# Reshaping a nanobody against an ABM domain-containing protein

The target is an ABM domain-containing protein from unclassified Acidobacteriota.

Target sequence: MFGRLVTIKLKVNSAGELARINQETIVPLLHEQKGFRDESLYIAPWGSEAIAKSSWDTKEDAEAYDRMCYPKILMALATVIDGKPIVETFEFVGSGFQEAIAKAA

Starting nanobody, numbered sequentially along its chain: QVQLQESGGGLVQAGGSLRLSCAASGNTFLVLIMGWYRQAPGKEREFVASILRGGSTNYADSVKGRFTISRDNAKNTVYLQMNSLKPEDTAVYYCAVIILDLSDFLTPYAYWGQGTQVTVSS

Computed backbone of the complex, before any changes:
């Protein structure tokens, strides 16, 4: 099992629109992806950052998503994000998650 | 459990400077986002500044150019350098963090500090 964590800096007052785009556009696209398990969105209580967490069957499935679908996700988010999101990946190893090879930062 | 310890508040004359610190302690987590908020008497808590794990920062317009946020990831500590202080900056300043619990399927949690008083006299 492979984890993908995306940390997002939001434009002013964009938390509600982010949540709408996530539910209406992002989640449906994720359900079409091979090896997708689940996704959750956590919006910081102060509203200026968000964290999107997703889990995948394999590292290869998450990497295919990163190449083929994630650019569409970024385009859908363009009106609500400030700068490039930070992507971090984690691999489940025994009793917990361990840091995977970093992709973009 | 995560514990936050703020320090560095106090009384200072207008035009002066203060440096706030906040250390997050505990195990089995990564500190993703650290920030500072403030609340003056009779007002709502307002955002001051935040910093992501990678160093990207965000500031309220009212403090931009005067305040600088930084972090030391090895110590899980965030700093707020406050320069050119004004009486309007008088407030209780709260450290806030979002951590990632590595033992709980990467679940994010938010924690607030207890606050440190900053008083700027004219």
């Amino acid at each position: 099992m492979f984890g993908r964590l995306v940390t997002i800096k939001l434009k002013v007052n964009s938390a509600g629109e982010l949540a709408r785009i996530n539910q209406e556009t992002i989640v449906p696209l994720l359900h079409e992806q091979k090896g997708f398990r689940d996704e959750s969105l956590y919006i910081a209580p102060w509203g200026s950052e968000a964290i999107a967490k997703s889990s995948w069957d394999t590292k290869e499935d998450a990497e295919a998503y990163d190449r083929m679908c994630y650019p569409k996700i970024l385009m859908a988010l363009a009106t609500v994000i400030d700068g490039k999101p930070i992507v971090e990946t984690f691999e489940f190893v025994g009793s917990g998650f361990q840091e995977a090879i970093a992709k973009a930062a | 459990q995560v514990q936050l310890q703020e320090s560095g508040g106090g009384l200072v004359q207008a035009g002066g400077s203060l440096r706030l610190s906040c250390a997050a302690s505990g195990n089995t987590f990564l500190v993703l986002i650290m920030g500072w908020y403030r609340q003056a008497p009779g007002k709502e808590r307002e955002f001051v500044a935040s910093i992501l794990r990678g160093g990207s920062t965000n500031y309220a317009d009212s403090v931009k150019g005067r305040f600088t946020i930084s972090r030391d990831n090895a110590k899980n500590t965030v700093y707020l350098q406050m320069n050119s202080l004004k009486p309007e900056d008088t407030a209780v300043y709260y450290c806030a963090v979002i951590i990632l619990d590595l033992s709980d399927f990467l679940t994010p949690y938010a924690y607030w500090g207890q606050g440190t008083q900053v008083t700027v006299s004219s």

None of these binders was made or tested; all structures and binding effects are predictions.

## Design 1: R53N+P108W

Q: The binder's R53, in CDR2, forms a salt bridge with target E88, and its P108, in CDR3, rests against target Y42. Would you expect R53N+P108W to loosen its hold?

A: Yes, the predicted hold loosens. No reliable pose emerges, but asparagine lacks arginine's charge, and tryptophan may not fit the proline's space.

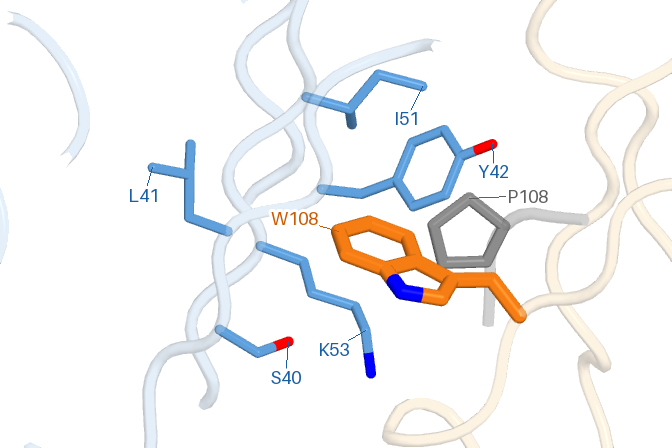
P108W near target Y42, I51 and K53, with the old side chain gray, the new one orange and target residues blue. These views use one predicted model apiece and draw its polar contacts as dashes; the text goes by what most predictions agree on, which may be fewer bonds.

## Design 2: L32Y+N58E

Q: In CDR1, L32 sits against target L5 and I51, while N58 in CDR2 grazes target K9. Would L32Y+N58E be a gain or a loss?

A: A predicted loss. The new contacts are uncertain, though tyrosine may be too large and polar for leucine's hydrophobic patch.

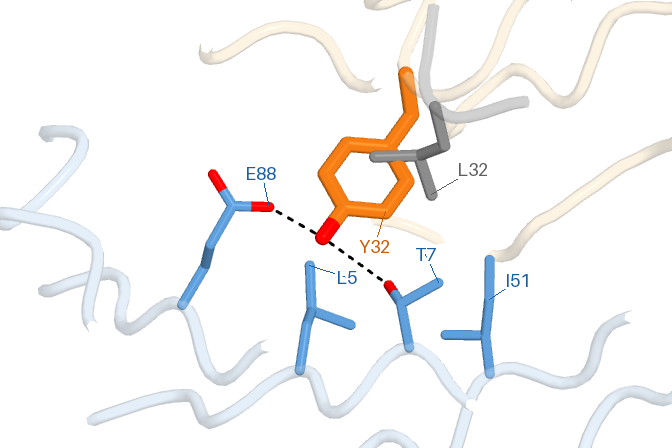
L32Y beside target L5, T7 and I51.

## Design 3: L30R+I33K+F105R

Q: In CDR1, L30 touches target F90, and I33 touches target T7 and E49. CDR3's F105 contacts target M1 and makes a backbone hydrogen bond with target K53. Which way does binding move with L30R+I33K+F105R?

A: Sharply downward in the prediction, with no dependable pose. Putting positive charges at three hydrophobic contacts is probably costly.

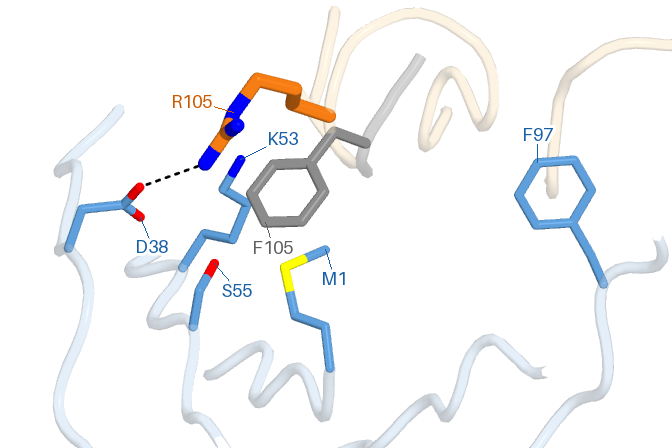
F105R near target M1, K53 and F97.

## Design 4: I98E+L106Y

Q: In CDR3, I98 nestles against target A44, W46 and I51, and L106 against target F90 and F97. How would you characterise the outcome of I98E+L106Y?

A: Predicted binding is badly impaired. The binder's placement is unclear, but burying glutamate among nonpolar side chains is a plausible penalty.

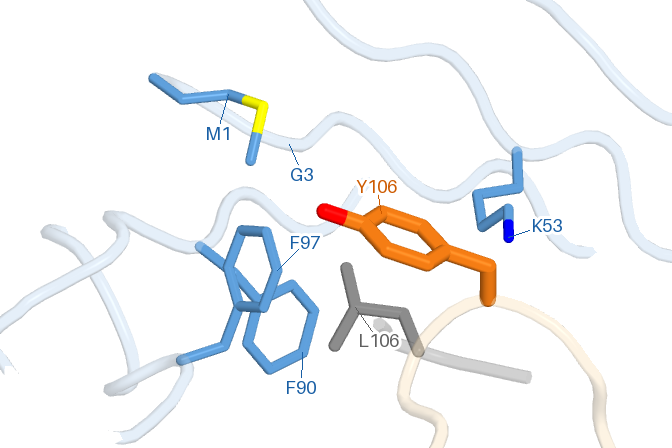
L106Y laid onto the earlier design's pose, near target K53, F90 and F97.

## Design 5: I98P+Y109E

Q: Binder I98 covers target A44, W46 and I51, while Y109 in CDR3 only brushes target Y42. Is I98P+Y109E a poorer binder than the running best?

A: Yes, it is predicted to be far poorer, and its pose is unresolved. Proline may both shrink the hydrophobic contact and distort the backbone.

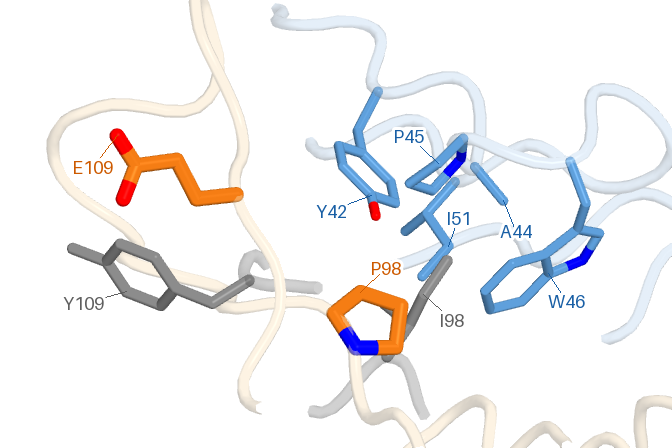
I98P+Y109E near target Y42, A44, W46 and I51.

## Design 6: I33K+F105Y

Q: Binder I33 meets target T7 and E49, and binder F105 meets target M1 and K53. What is the expected effect of I33K+F105Y?

A: It is expected to diminish binding greatly. There is no trustworthy pose, but I33K also appears in design 3, making lysine a suspect.

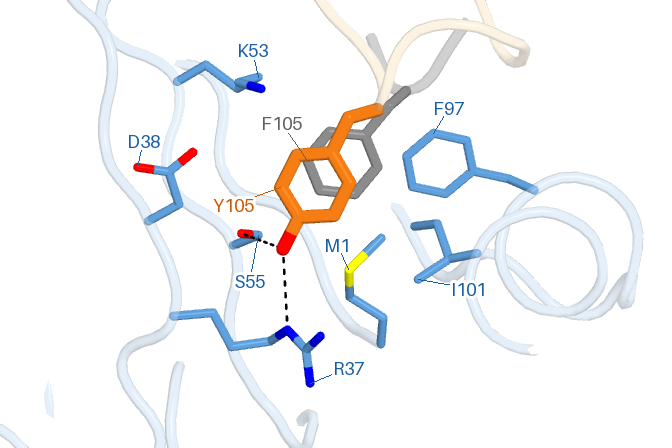
F105Y near target M1, D38, K53 and F97.

## Design 7: R53I+N58E

Q: Binder R53 pairs with target E88, and binder N58 lightly touches target K9. Would you expect R53I+N58E to weaken the grip?

A: Yes, the modelled grip weakens. Contacts cannot be assigned, but any attraction between the new glutamate and target K9 apparently fails to offset losing the salt bridge.

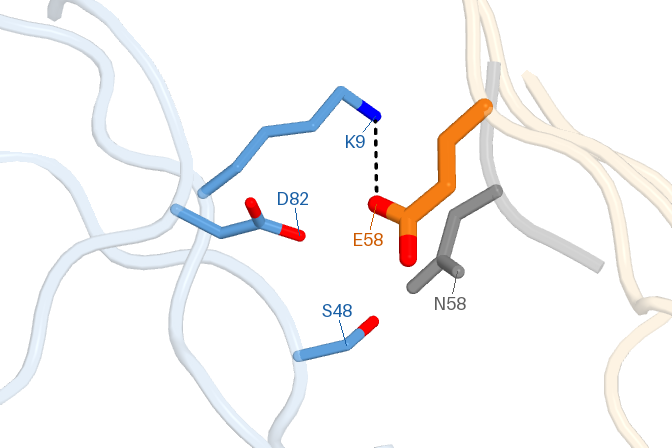
N58E near target K9, S48 and D82.

## Design 8: S50A+N58E+P108G

Q: CDR2's S50 hydrogen-bonds to target E49, binder N58 skims target K9, and binder P108 leans on target Y42. Is S50A+N58E+P108G a gain or a loss?

A: A large predicted loss, without a settled pose. Alanine lacks serine's hydroxyl, and glycine may make CDR3 too flexible. The starting nanobody remains the running best.

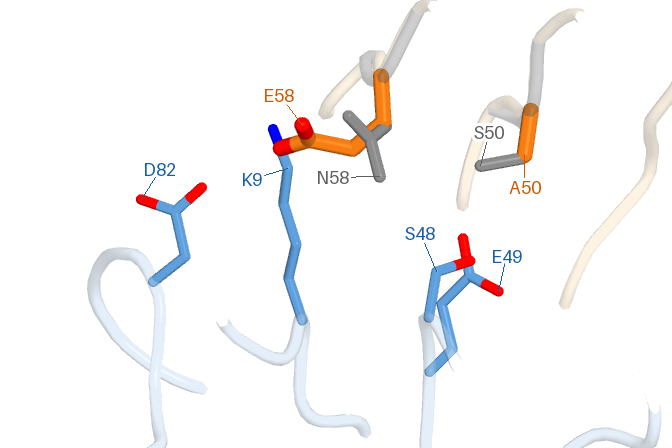
S50A+N58E laid onto the earlier design's pose, near target K9, S48 and E49.

## Design 9: L52M+T107D

Q: CDR2's L52 lies against target T7 and I86, while CDR3's T107 just reaches target K53. Which direction does binding take with L52M+T107D?

A: Upward, by prediction, and both replacements carry forward. Binder M52 stretches across target T7, I8, K9 and E49. Binder D107 hydrogen-bonds to target S40 and forms a salt bridge with target K53. Methionine's flexible reach, the new charge pair or both could explain the gain.

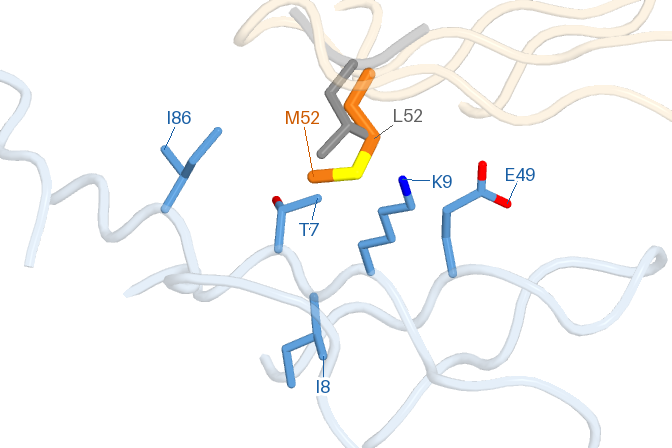
L52M among target T7, I8, K9, E49 and I86.

## Design 10: S103A+L106S

Q: In CDR3, S103 grazes target F97, and L106 now only brushes target K53. How does binding fare with S103A+L106S?

A: Predicted binding improves, giving a new running best. Binder A103 skims target S95 and G96, and binder S106 still hardly meets target K53, so local contacts explain little. The benefit may be indirect: binder M52 gains contact with target I86, and binder R53 adds a salt bridge to target E99.

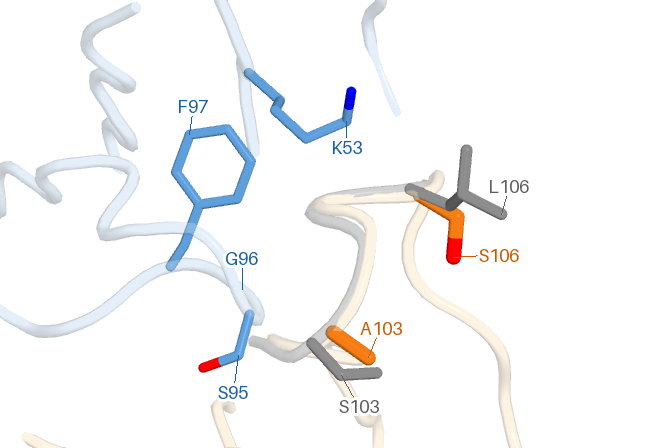
S103A+L106S near target K53, S95, G96 and F97.

## Design 11: F105L+S106D

Q: Binder F105 now fits against target G3, K53, F90 and F97, while binder S106 grazes target K53. Does F105L+S106D bind more poorly than the running best?

A: Yes, predicted binding is poorer. Binder L105 keeps the backbone hydrogen bond and both phenylalanine contacts but stops packing against target G3 and K53. Binder D107 loses its salt bridge, perhaps disturbed by the neighbouring negative charge.

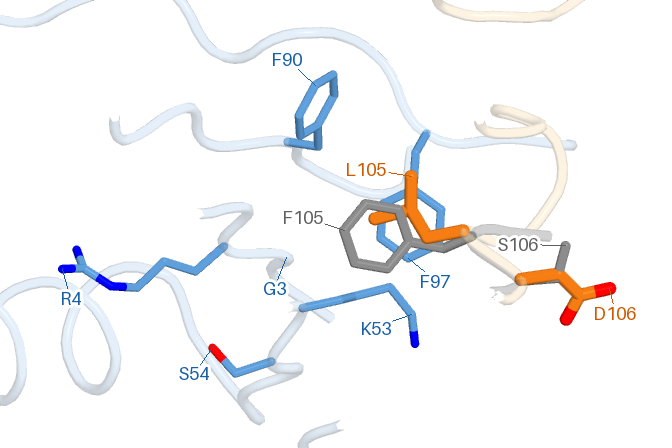
F105L+S106D near target G3, K53, F90 and F97.

## Design 12: R53Y+S56Q+D104M

Q: Binder R53 pairs with target E88 and E99. CDR2's S56 brushes target K9, and CDR3's D104 brushes target F97. What should we expect from R53Y+S56Q+D104M?

A: Much weaker predicted binding. Binder Q56 picks up target I86, but binder Y53 scarcely reaches target E88, and binder M104 finds no steady partner. The lost salt bridges probably contribute.

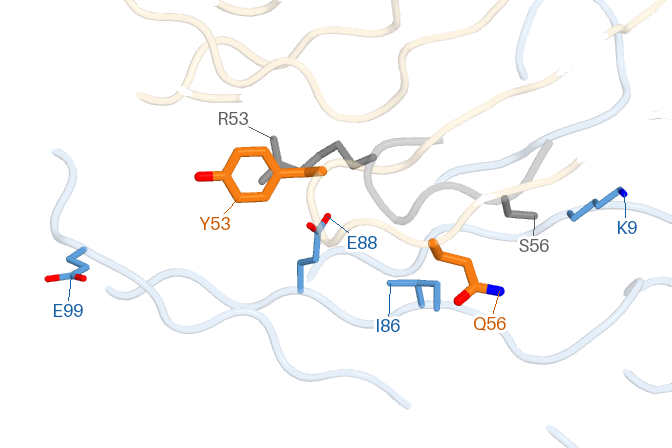
R53Y+S56Q near target K9, I86, E88 and E99.

## Design 13: D107E+A110E

Q: Binder D107 links target S40 and K53, and CDR3's A110 rests on target P45. Would D107E+A110E loosen the hold?

A: Yes, the computed hold is looser. Binder E110 still touches target P45, while binder E107 keeps the hydrogen bond but loses the salt bridge. With charge at 107 unchanged, side-chain length may matter.

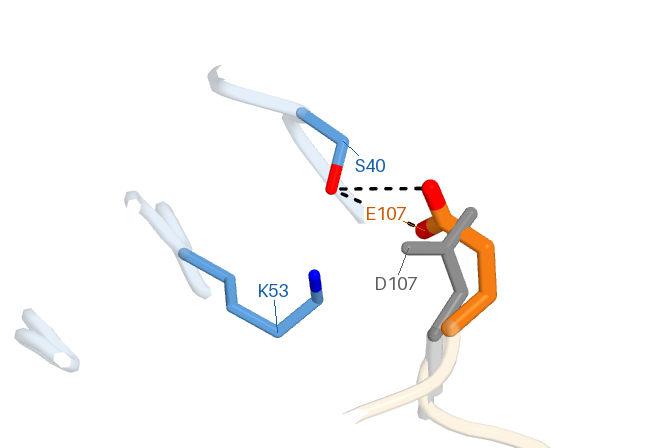
D107E beside target S40 and K53.

## Design 14: I33K+A103S

Q: Binder I33 now contacts target W46, E49 and I51, while binder A103 skims target S95 and G96. Would I33K+A103S be a gain or a loss?

A: A large predicted loss. The pose shifts, binder K33 retains only target W46, and binder S50 loses its hydrogen bond to target E49. Every design containing I33K falls sharply, suggesting that this site needs nonpolar packing despite the nearby glutamate.

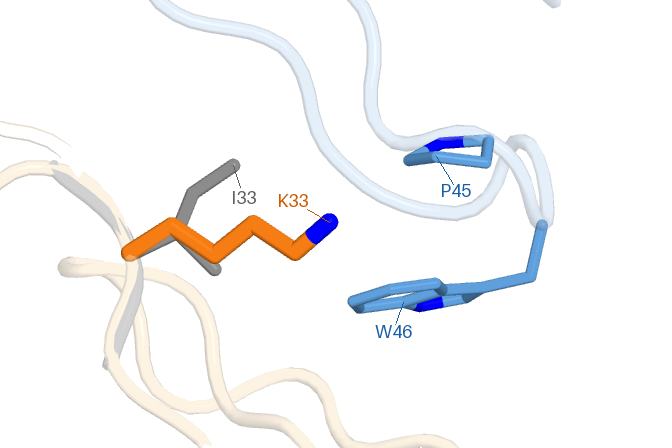
I33K near target P45 and W46, with the old binder laid onto the new pose.

## Design 15: I99V+L100I+A110L

Q: In CDR3, I99 has no stable target contact, L100 touches target L5, and A110 touches target P45. Where does binding move with I99V+L100I+A110L?

A: Predicted binding rises, and all three replacements join the running best. Their partners are unchanged, while binder I98 gains contact with target A44. Leucine may cover the target's nonpolar P45 ring better than alanine or glutamate, though its contribution is not isolated.

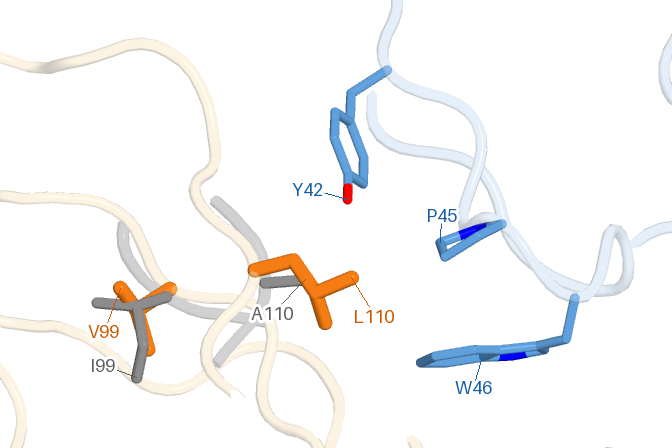
I99V+A110L shown with target Y42, P45 and W46.

## Design 16: L30Q+S50N+S106G

Q: Binder L30 meets target F90, binder S50 touches target W46 and hydrogen-bonds to target E49, and binder S106 grazes target K53. Is L30Q+S50N+S106G poorer than the running best?

A: Yes, far poorer in the prediction. Binder Q30 adds a hydrogen bond to target E88, and binder N50 keeps the one to target E49. However, both N50 and the binder's framework F47 lose their packing against target W46, which may outweigh the added bonding.

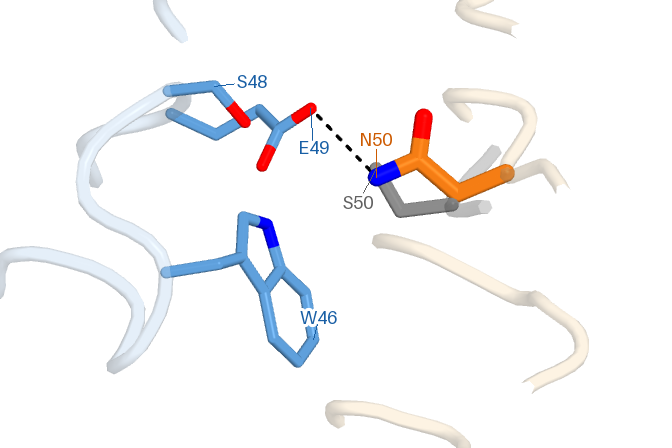
S50N beside target W46, S48 and E49.

## Design 17: R53Y+I98F

Q: Binder R53 pairs with target E88, and binder I98 lies against target Y42, A44 and W46. What effect is expected from R53Y+I98F?

A: Binding is expected to drop greatly. Binder Y53 touches target E88 without a salt bridge, and binder F98 trades target Y42 and W46 for target P45 and I51. Lost charge, excess bulk or both may be responsible.

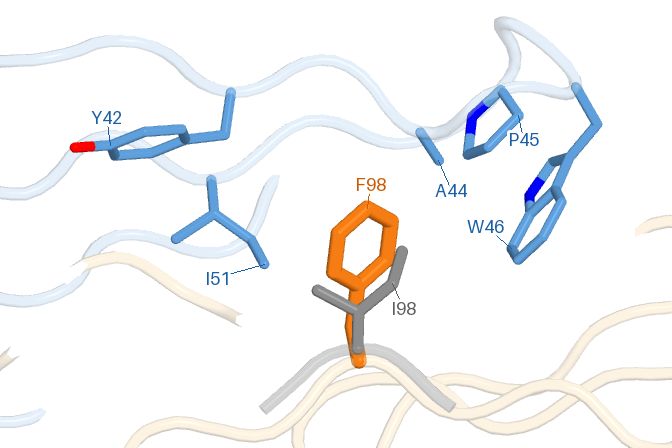
I98F among target Y42, A44, P45, W46 and I51.

## What this target wants

The overall best is design 15, which carries L52M+I99V+L100I+S103A+L106S+T107D+A110L. Its predicted binding is far better than the starting nanobody's, and its interface is modelled with confidence.

Final sequence: QVQLQESGGGLVQAGGSLRLSCAASGNTFLVLIMGWYRQAPGKEREFVASIMRGGSTNYADSVKGRFTISRDNAKNTVYLQMNSLKPEDTAVYYCAVIVIDLADFSDPYLYWGQGTQVTVSS

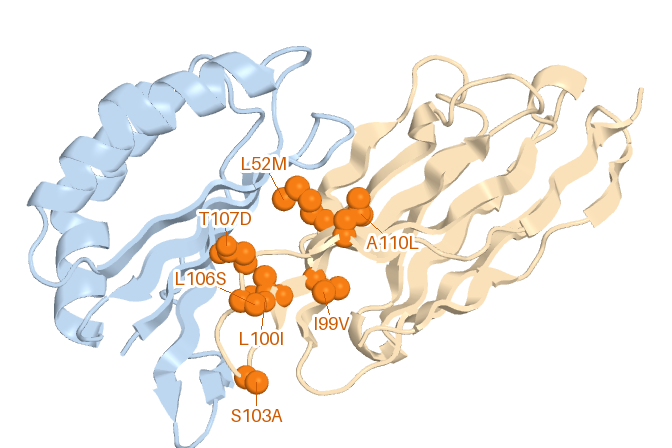
The final complex, with the target pale blue, the binder pale orange and side chains that differ from the start as orange spheres.

Because replacements always come in groups, preferences at single positions are inferences. The predictions favor a broad nonpolar surface on the binder: L30, L32, I33 and I100 cover target F90, L5 and I51, while Y37, F47, A96 and I98 surround target W46. They also favor an aromatic binder F105 against target F90 and F97, a rigid P108 against target Y42, a flexible M52 along target T7 to K9, and a hydrophobic L110 over target P45.

The favored polar contacts are closely fitted. A positive binder R53 faces target E88, a small binder S50 hydrogen-bonds to target E49, and a short, acidic binder D107 engages target S40 and K53.

On the binder, the predictions argue against lysine at 33, an uncharged residue at 53, a longer acid at 107, and glutamate, proline or phenylalanine at 98. They also favor preserving the packing around target W46 over adding hydrogen bonds elsewhere.